# Designing an antibody Fv against CheY

The target is the chemotaxis protein CheY: MYRLMIVDDSMIIRNRISRTTEEQFSVVCMAKNGKEAIDLCKKYQPDIVTIDLTMPEMDGIETIPKLLEVHPSVQILVVSALNDEATGLEALELGASGFLTKPFTENGLLKALNEIVEFIEEED

The starting design, numbered sequentially along each chain: VH: QVQLVQSGAEVKKPGASVKVSCKAFGYSFLFRFYHWVRQAPGQGLEWVGWILPEAGWTNYAQKFQGRVTMTRDTSISTAYMELSRLRSDDTAVYYCARRNRPPHRLDIWGQGTMVTVSS VL: DIQMTQSPSSVSASVGDRVTIACRASESISKRLNWYQQRPGKAPQLLIYAASRLQSGVPSRFSGSGSGTDFTLTINSLQPEDFATYYCQQNSIRSSTFGGGTKLEIK

Predicted starting complex, target first:
């Protein structure tokens, strides 16, 4: 079971992602900001991180390369509003594996995570 | 195997539109960029644009802005390029190609679709 | 936008020769430069990416070098299957530009 970390400043969204994914993924930690995400990523070494780019400040974009620094093999699913194209493209350039647009359905979230899993396994 | 399969050749009159499809097999579709590149007979490669299927984001070469629309259907892993107000100098083979994750490169190409625009 | 200038536009060579093809970007593109081979009637195929990395399955007689604005594709000990057209490409997240191509012909 792949190990998941959830990064979002909204407790409601963190809990929704956790509940939606808990049957298929091991949610090993949750973070409310980028600083916390880096510390927890170093400690728990998750396979997949969901990270919200609409969090206040620089932490979404700045966080991605720092996650990869402490855990080079981590796959990062960016969660972003559809109209934030410039930031989303920058995240992908910095090494994010994919993105999920807000608002998202439960099936949309699971499809996105399963695409990352298939992407990881295709490298075999 | 990973491959891109494009729709068949098209013959069109000036002023018409053409829509070319590109179906992806054997890998995830959502998180890779799909580029469209054309080649007029005897000429070099010309970039038309890209689409990112998850969000439907697109970027088009300036030359095609206003005449090209790229779309996708994620349920069947298919990207589309539609070119409108066709002219005779739009006659070309149109390729779709997958951009791999960094370092970015077009590692998988479709077989190409010949579009002929003639009176 | 970034322009890619490729030279020469054509070259004639014999089997066993060493051939060098140049590509120049109008501004620095770091190592975001790829090389493709296209045989007549076929889709292009990736040879080299990130200026110098060989794509899987590509023979070691192909090599790439350069960074910034000036890039080179080298084919050592030319083989009959290498007679084709070669394209350089800059590729950023936002856009792509191809060079004009270099046709490599048998002498």
């Amino acid at each position: 079971m792949y190990r998941l970390m959830i990064v979002d400043d909204s407790m409601i969204i963190r809990n929704r992602i956790s509940r939606t994914t808990e049957e298929q993924f091991s949610v090993v930690c949750m973070a409310k900001n980028g600083k916390e995400a880096i510390d927890l990523c170093k400690k728990y070494q998750p396979d997949i991180v969901t990270i919200d780019l609409t969090m206040p400040e620089m932490d979404g974009i700045e966080t991605i390369p720092k996650l990869l620094e402490v855990h080079p093999s981590v796959q990062i699913l960016v969660v972003s509003a559809l109209n934030d194209e410039a930031t989303g493209l920058e995240a992908l350039e910095l090494g994010a594996s994919g993105f999920l647009t807000k608002p998202f359905t439960e099936n949309g979230l699971l499809k996105a995570l399963n695409e990352i899993v298939e992407f990881i396994e295709e490298e075999d | 195997q990973v491959q891109l399969v494009q729709s068949g050749a098209e013959v069109k009159k000036p002023g018409a539109s053409v829509k070319v499809s590109c179906k992806a097999f054997g890998y995830s579709f959502l998180f890779r960029f799909y580029h469209w590149v054309r080649q007029a007979p005897g000429q070099g490669l010309e970039w038309v644009g890209w689409i990112l299927p998850e969000a439907g984001w697109t970027n088009y070469a300036q030359k095609f802005q206003g005449r090209v629309t790229m779309t996708r259907d994620t349920s069947i892993s298919t990207a589309y390029m539609e070119l409108s107000r066709l002219r005779s100098d739009d006659t070309a083979v149109y390729y779709c190609a997958r951009r791999n994750r960094p370092p970015h490169r077009l590692d998988i190409w479709g077989q190409g679709t010949m579009v002929t625009v003639s009176s | 936008d970034i322009q890619m200038t490729q030279s020469p536009s054509s070259v004639s060579a014999s089997v066993g020769d060493r051939v060098t093809i140049a590509c120049r970007a109008s501004e620095s593109i770091s190592k975001r430069l790829n090389w493709y081979q296209q045989r007549p009637g076929k889709a292009p195929q990736l040879l080299i990416y990130a200026a110098s990395r060989l794509q899987s399955g590509v023979p070691s007689r192909f090599s790439g070098s350069g960074s910034g604005t000036d890039f080179t594709l080298t084919i050592n000990s030319l083989q009959p299957e290498d007679f084709a057209t070669y394209y350089c490409q800059q590729n950023s997240i936002r856009s792509s530009t191809f060079g004009g191509g270099t046709k490599l012909e048998i002498k």

All structures and binding effects here are computed rather than measured, and may be mistaken.

Step 1. Q: What does VH S28Q + E54I do? A: It is predicted to impair binding. In CDR-H1, Gln28 trades serine's contact with target Glu115 for packing on Phe119 and a hydrogen bond to Glu122. In CDR-H2, Glu54 lies against target Phe99 and Leu100, whereas Ile54 only grazes Phe99. Either substitution could be responsible, and the starting design remains the parent sequence.

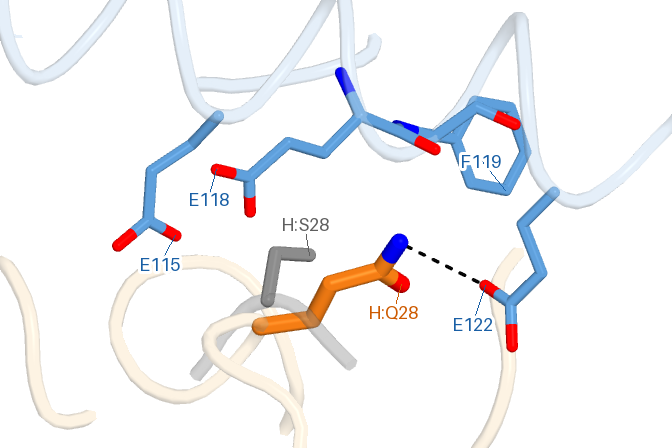
VH S28Q, with the old side chain gray, the new one orange, and target Glu115, Glu118, Phe119 and Glu122 blue. In every panel, a dashed line is a polar contact in that particular model; a bond that most other predictions lack is treated as absent in the text.

Step 2. Q: How does VH L30I + F33V, in CDR-H1, fare? A: The pair is expected to reduce affinity sharply and is dropped. Leu30 normally meets target Glu115, while Phe33 covers the helix residues Leu89 and Leu92. Valine may be too small for that hydrophobic patch, but the variant cannot be placed reliably on CheY.

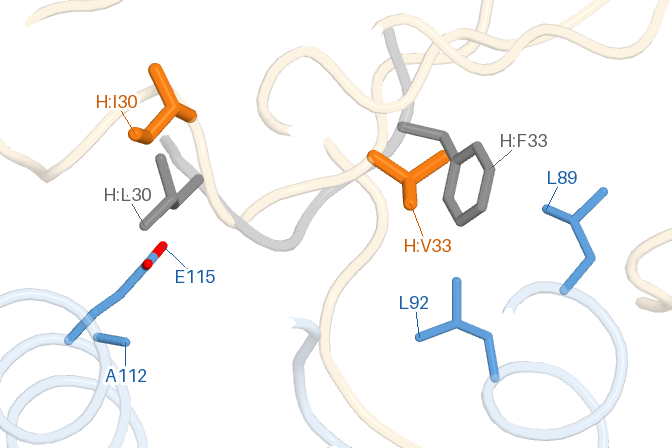
VH L30I + F33V with target Leu89, Leu92, Ala112 and Glu115.

Step 3. Q: What about VH S28F + R32K + W57I? A: This is predicted to be very damaging, so the parent sequence stays. There, Ser28 contacts target Glu115, and Arg32 contacts Phe119. Trp57, in CDR-H2, spans target Glu85, Gly88, Leu89 and Phe99 and hydrogen-bonds to the Leu82 backbone. Isoleucine lacks both the broad ring and its donor, a plausible cost, although the new contacts are uncertain.

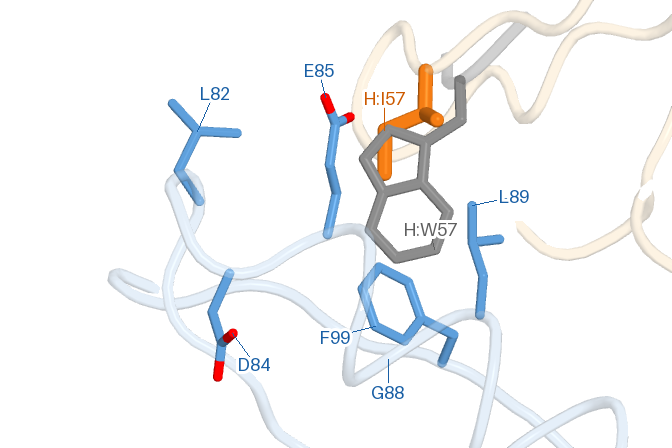
VH W57I with target Leu82, Glu85, Gly88, Leu89 and Phe99.

Step 4. Q: What follows from VH F31Y + A55Y + W57K? A: The variant is expected to be a much weaker binder and is discarded. Phe31 nestles among target Leu77, Gly98, Ala112, Glu115 and Ile116, while Ala55 brushes Leu82 and Thr101. The tyrosines might crowd these sites, and lysine removes the Trp57 ring, but no dependable binding geometry emerges to test either idea.

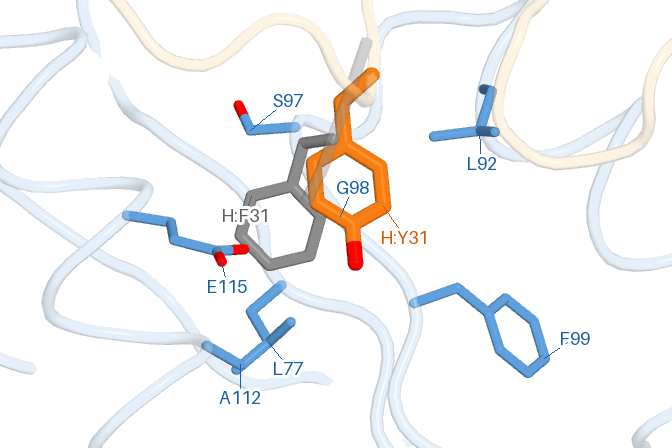
VH F31Y with target Leu77, Gly98, Ala112 and Glu115.

Step 5. Q: How does VH F33M + L52F + W57M compare? A: It is predicted to impair binding severely and is not kept. Leu52 only skims target Leu92 and Phe99, whereas Phe33 and Trp57 both rest on Leu89. Flexible methionines may replace those rings poorly. With the variant's placement unresolved, Phe52 cannot be judged separately.

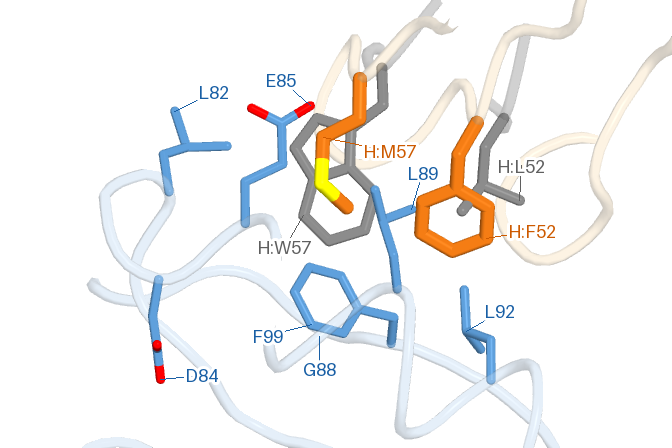
VH L52F + W57M with target Glu85, Leu89, Leu92 and Phe99.

Step 6. Q: What happens with VH P102R + H104F, in CDR-H3? A: The pair is predicted to improve binding and joins the parent sequence. Pro102 hardly reaches target Leu92, but Arg102 hydrogen-bonds to the backbone of Val74 and Gly95, as suits a long side chain rich in donors. Phe104, like histidine, makes only glancing contact around target Glu93, and VH Phe31 gains packing on Phe119. The contacts point toward arginine without isolating its effect.

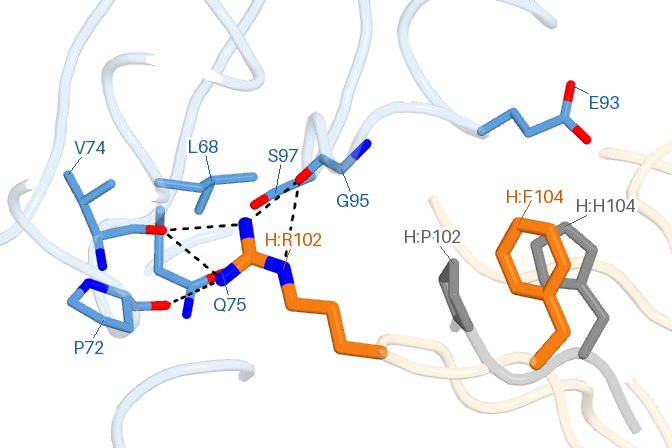
VH P102R + H104F with target Val74, Glu93 and Gly95.

Step 7. Q: What is the effect of VH F31I + E54A + VL R94Y? A: It is expected to reduce affinity, leaving the parent sequence unchanged. VH Ile31 keeps most of phenylalanine's neighbors and adds a backbone hydrogen bond to target Glu115, but loses Leu77. VH position 54 remains marginal, while VL Tyr94, in CDR-L3, meets target Leu89 more closely than arginine does. These mixed changes do not clearly explain the result.

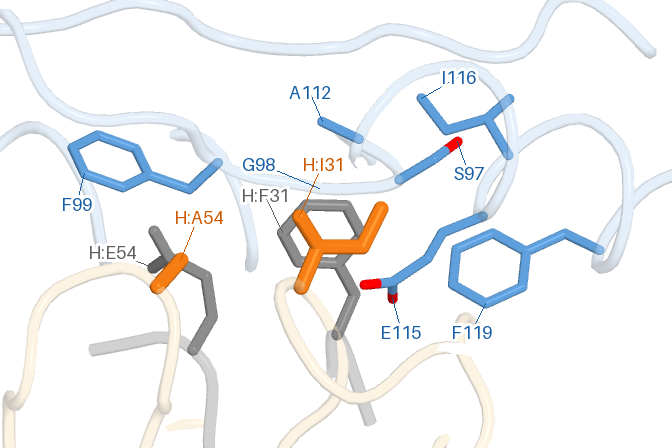
VH F31I + E54A with target Gly98, Phe99, Glu115 and Ile116.

Step 8. Q: Where does VH E54F + R101V + R102Y lead? A: It is predicted to be highly damaging and is set aside. Phe54 sits closer than glutamate to target Phe99 and Leu100. However, Val101 keeps Phe119 while losing arginine's hydrogen bonds to target Gln75 and Ser97, and Tyr102 forfeits those to Val74 and Gly95. The polar losses probably outweigh the added packing.

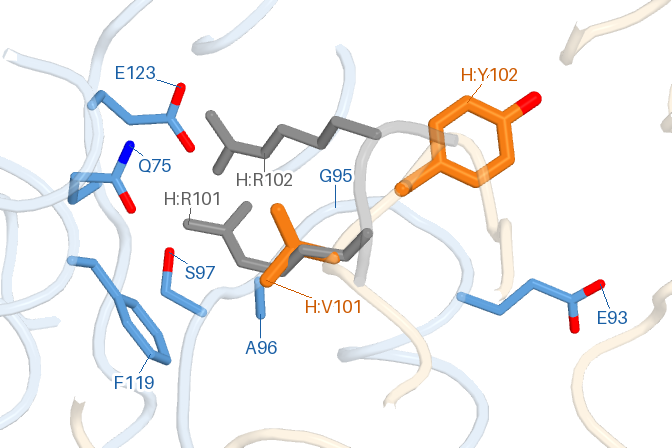
VH R101V + R102Y with target Gln75, Gly95, Ser97 and Phe119.

Step 9. Q: And VH S28T + W57Y + VL I93P? A: This is expected to be a far weaker binder and is dropped. VH Thr28 turns a contact with target Glu118 into a hydrogen bond. VH Tyr57 bonds to the target backbone at Ala81 and Leu82 but leaves Gly88 and Leu89, and VL Pro93 exchanges Leu89 for Leu92. VH Phe31 also slips off target Gly98 and Ile116. New hydrogen bonds apparently do not repay the lost packing.

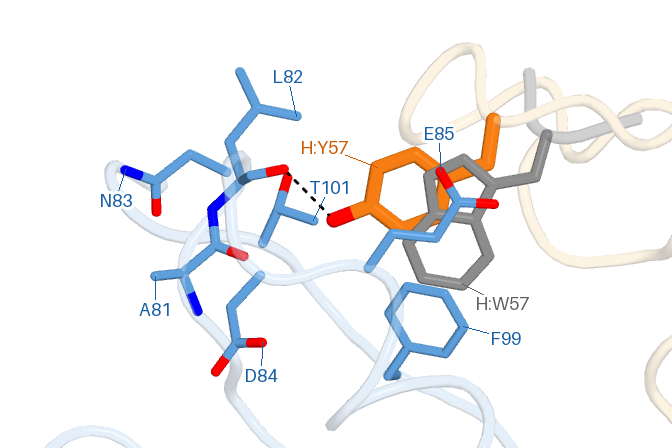
VH W57Y with target Ala81, Leu82, Glu85 and Phe99.

Step 10. Q: What does VH R102I + VL I93L bring? A: It is predicted to impair binding greatly, so neither substitution stays. VH Ile102 lies along target Glu93, Leu94 and Gly95, but its side chain cannot make arginine's hydrogen bonds. VL Leu93 keeps target Glu93 and loses Leu89, while the salt bridge from VH Arg98 to target Glu122 disappears. Any of these losses may contribute.

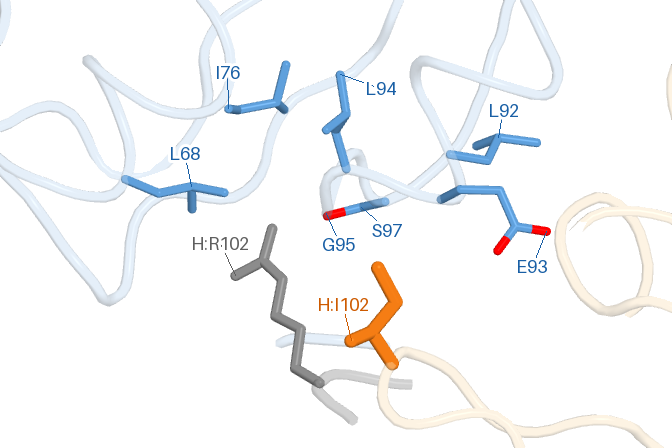
VH R102I with target Glu93, Leu94 and Gly95.

Step 11. Q: How does VH S28G + L30T + F31Q fare? A: It is predicted to be advantageous and is carried forward. Gly28 replaces packing on target Glu118 with a backbone hydrogen bond, and Thr30 replaces packing on Glu115 with a side-chain one. Gln31 gives up much of phenylalanine's hydrophobic contact, but bonds to the target Phe99 backbone and, through its own backbone, to Glu115. VH Arg102 also gains a salt bridge to target Glu123. A more polar CDR-H1 seems to suit this acidic helix and the neighboring strand.

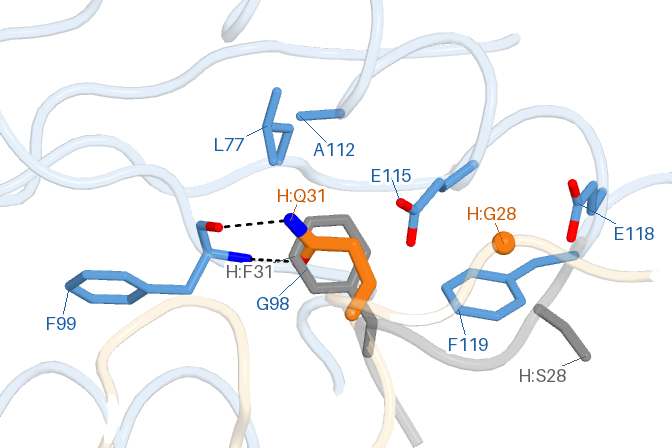
VH S28G + F31Q with target Gly98, Phe99, Glu115 and Glu118.

Step 12. Q: What about VH R101N + R102P? A: The pair is expected to reduce affinity, so both arginines remain. The shorter Asn101 loses the hydrogen bond to target Gln75 and the packing on Phe119. Pro102 rests against target Glu93 and Gly95 without arginine's bonds to the backbone. Neither can form a salt bridge with target Glu123, suggesting that reach and charge matter here.

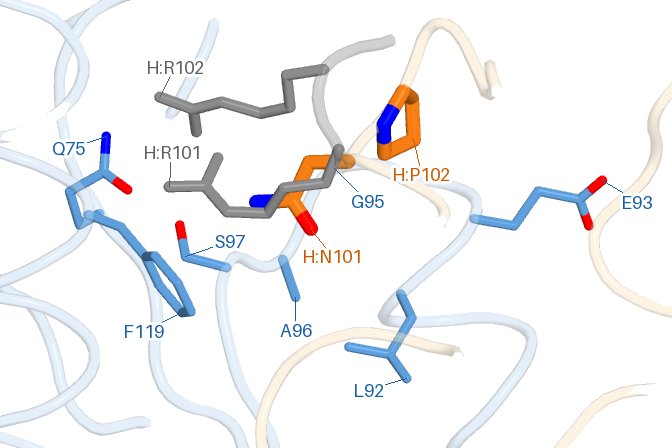
VH R101N + R102P with target Gln75, Glu93, Gly95 and Phe119.

Step 13. Q: What comes of VH L52F + VL K31D? A: It is expected to enhance affinity, and both substitutions enter the parent sequence. Where VH Leu52 merely brushes target Leu92, Phe52 settles against the aromatic Phe99. VL position 31, in CDR-L1, has no lasting target contact before or after, so the new packing is the likelier, though unproven, cause. VH Arg102 moves its hydrogen bonding to the target Glu93 backbone, and Arg101 adds a bond to that of Phe119. Unlike in step 5, VH Phe33 and Trp57 are intact.

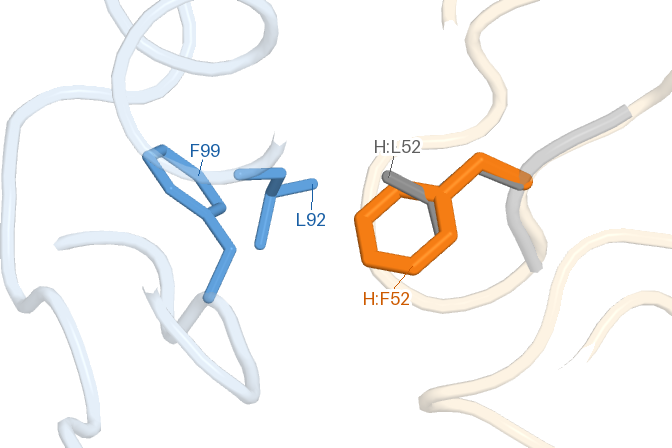
VH L52F with target Leu92 and Phe99.

Step 14. Q: How does VH T30E + R98S compare? A: It is predicted to be damaging and is not adopted. Glu30 gains a salt bridge to target Lys111, but puts a negative charge beside Glu115, where threonine offers a hydrogen bond. Ser98 loses arginine's salt bridge to target Glu122, and VH Arg32 loses its own to Glu118. The charge match with this helix probably suffers.

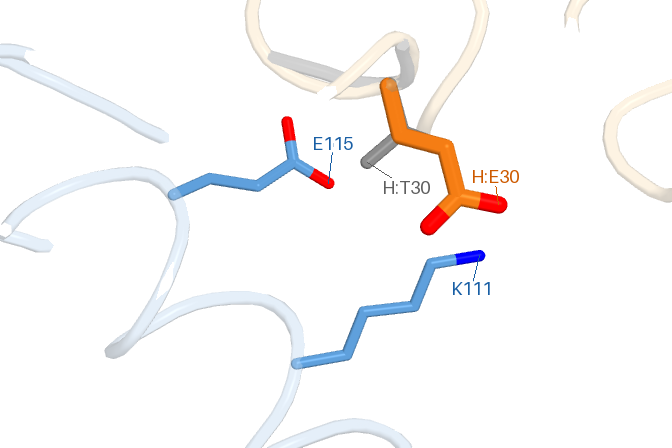
VH T30E with target Lys111 and Glu115.

Step 15. Q: What does VH F29Y + E54L do? A: It is predicted to be tolerated, with binding about unchanged, and the parent sequence stays. Either ring at position 29 only grazes target Glu115. Leu54 keeps target Phe99 and gains Leu82, perhaps offsetting the loss of glutamate's Leu100 contact and its hydrogen bond to the Thr101 backbone.

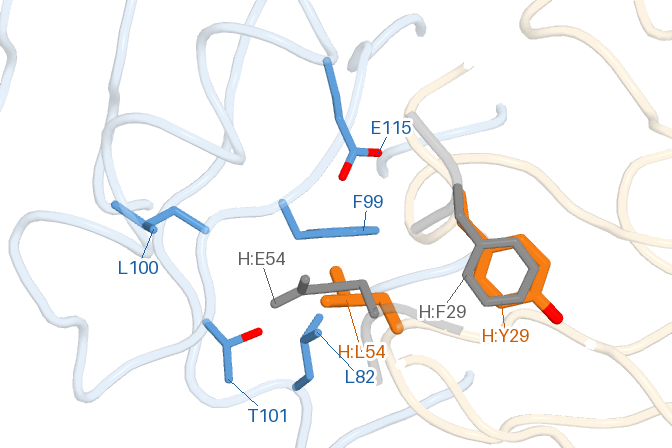
VH F29Y + E54L with target Leu82, Phe99, Leu100, Thr101 and Glu115.

The best design combines steps 6, 11 and 13 and is expected to be a much stronger binder than the start: VH: QVQLVQSGAEVKKPGASVKVSCKAFGYGFTQRFYHWVRQAPGQGLEWVGWIFPEAGWTNYAQKFQGRVTMTRDTSISTAYMELSRLRSDDTAVYYCARRNRRPFRLDIWGQGTMVTVSS VL: DIQMTQSPSSVSASVGDRVTIACRASESISDRLNWYQQRPGKAPQLLIYAASRLQSGVPSRFSGSGSGTDFTLTINSLQPEDFATYYCQQNSIRSSTFGGGTKLEIK

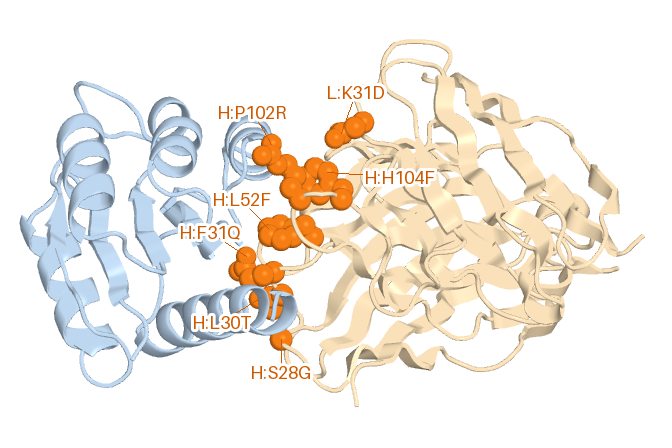
The final complex, with CheY pale blue, the binder pale orange and side chains that differ from the start as orange spheres.

The predictions favor aromatic side chains at VH 33, 50, 52 and 57, supported by VL Ile93, over the hydrophobic patch of target Leu89, Leu92 and Phe99. In CDR-H1, they favor the hydrogen-bonding combination of Gly28, Thr30 and Gln31 facing target Glu115, Glu118 and the Phe99 backbone. Arginines suit VH 32, 98 and 101, opposite target Glu118, Glu122 and Glu123, and VH 102, which reaches the target backbone around Glu93. VH 29 and 54 appear to allow some variation.

The predictions argue against replacing VH Phe33, Trp57 or the CDR-H3 arginines, uncovering target Leu89, or placing an acidic side chain beside target Glu115. Because every step combines substitutions, these preferences for individual positions remain inferences.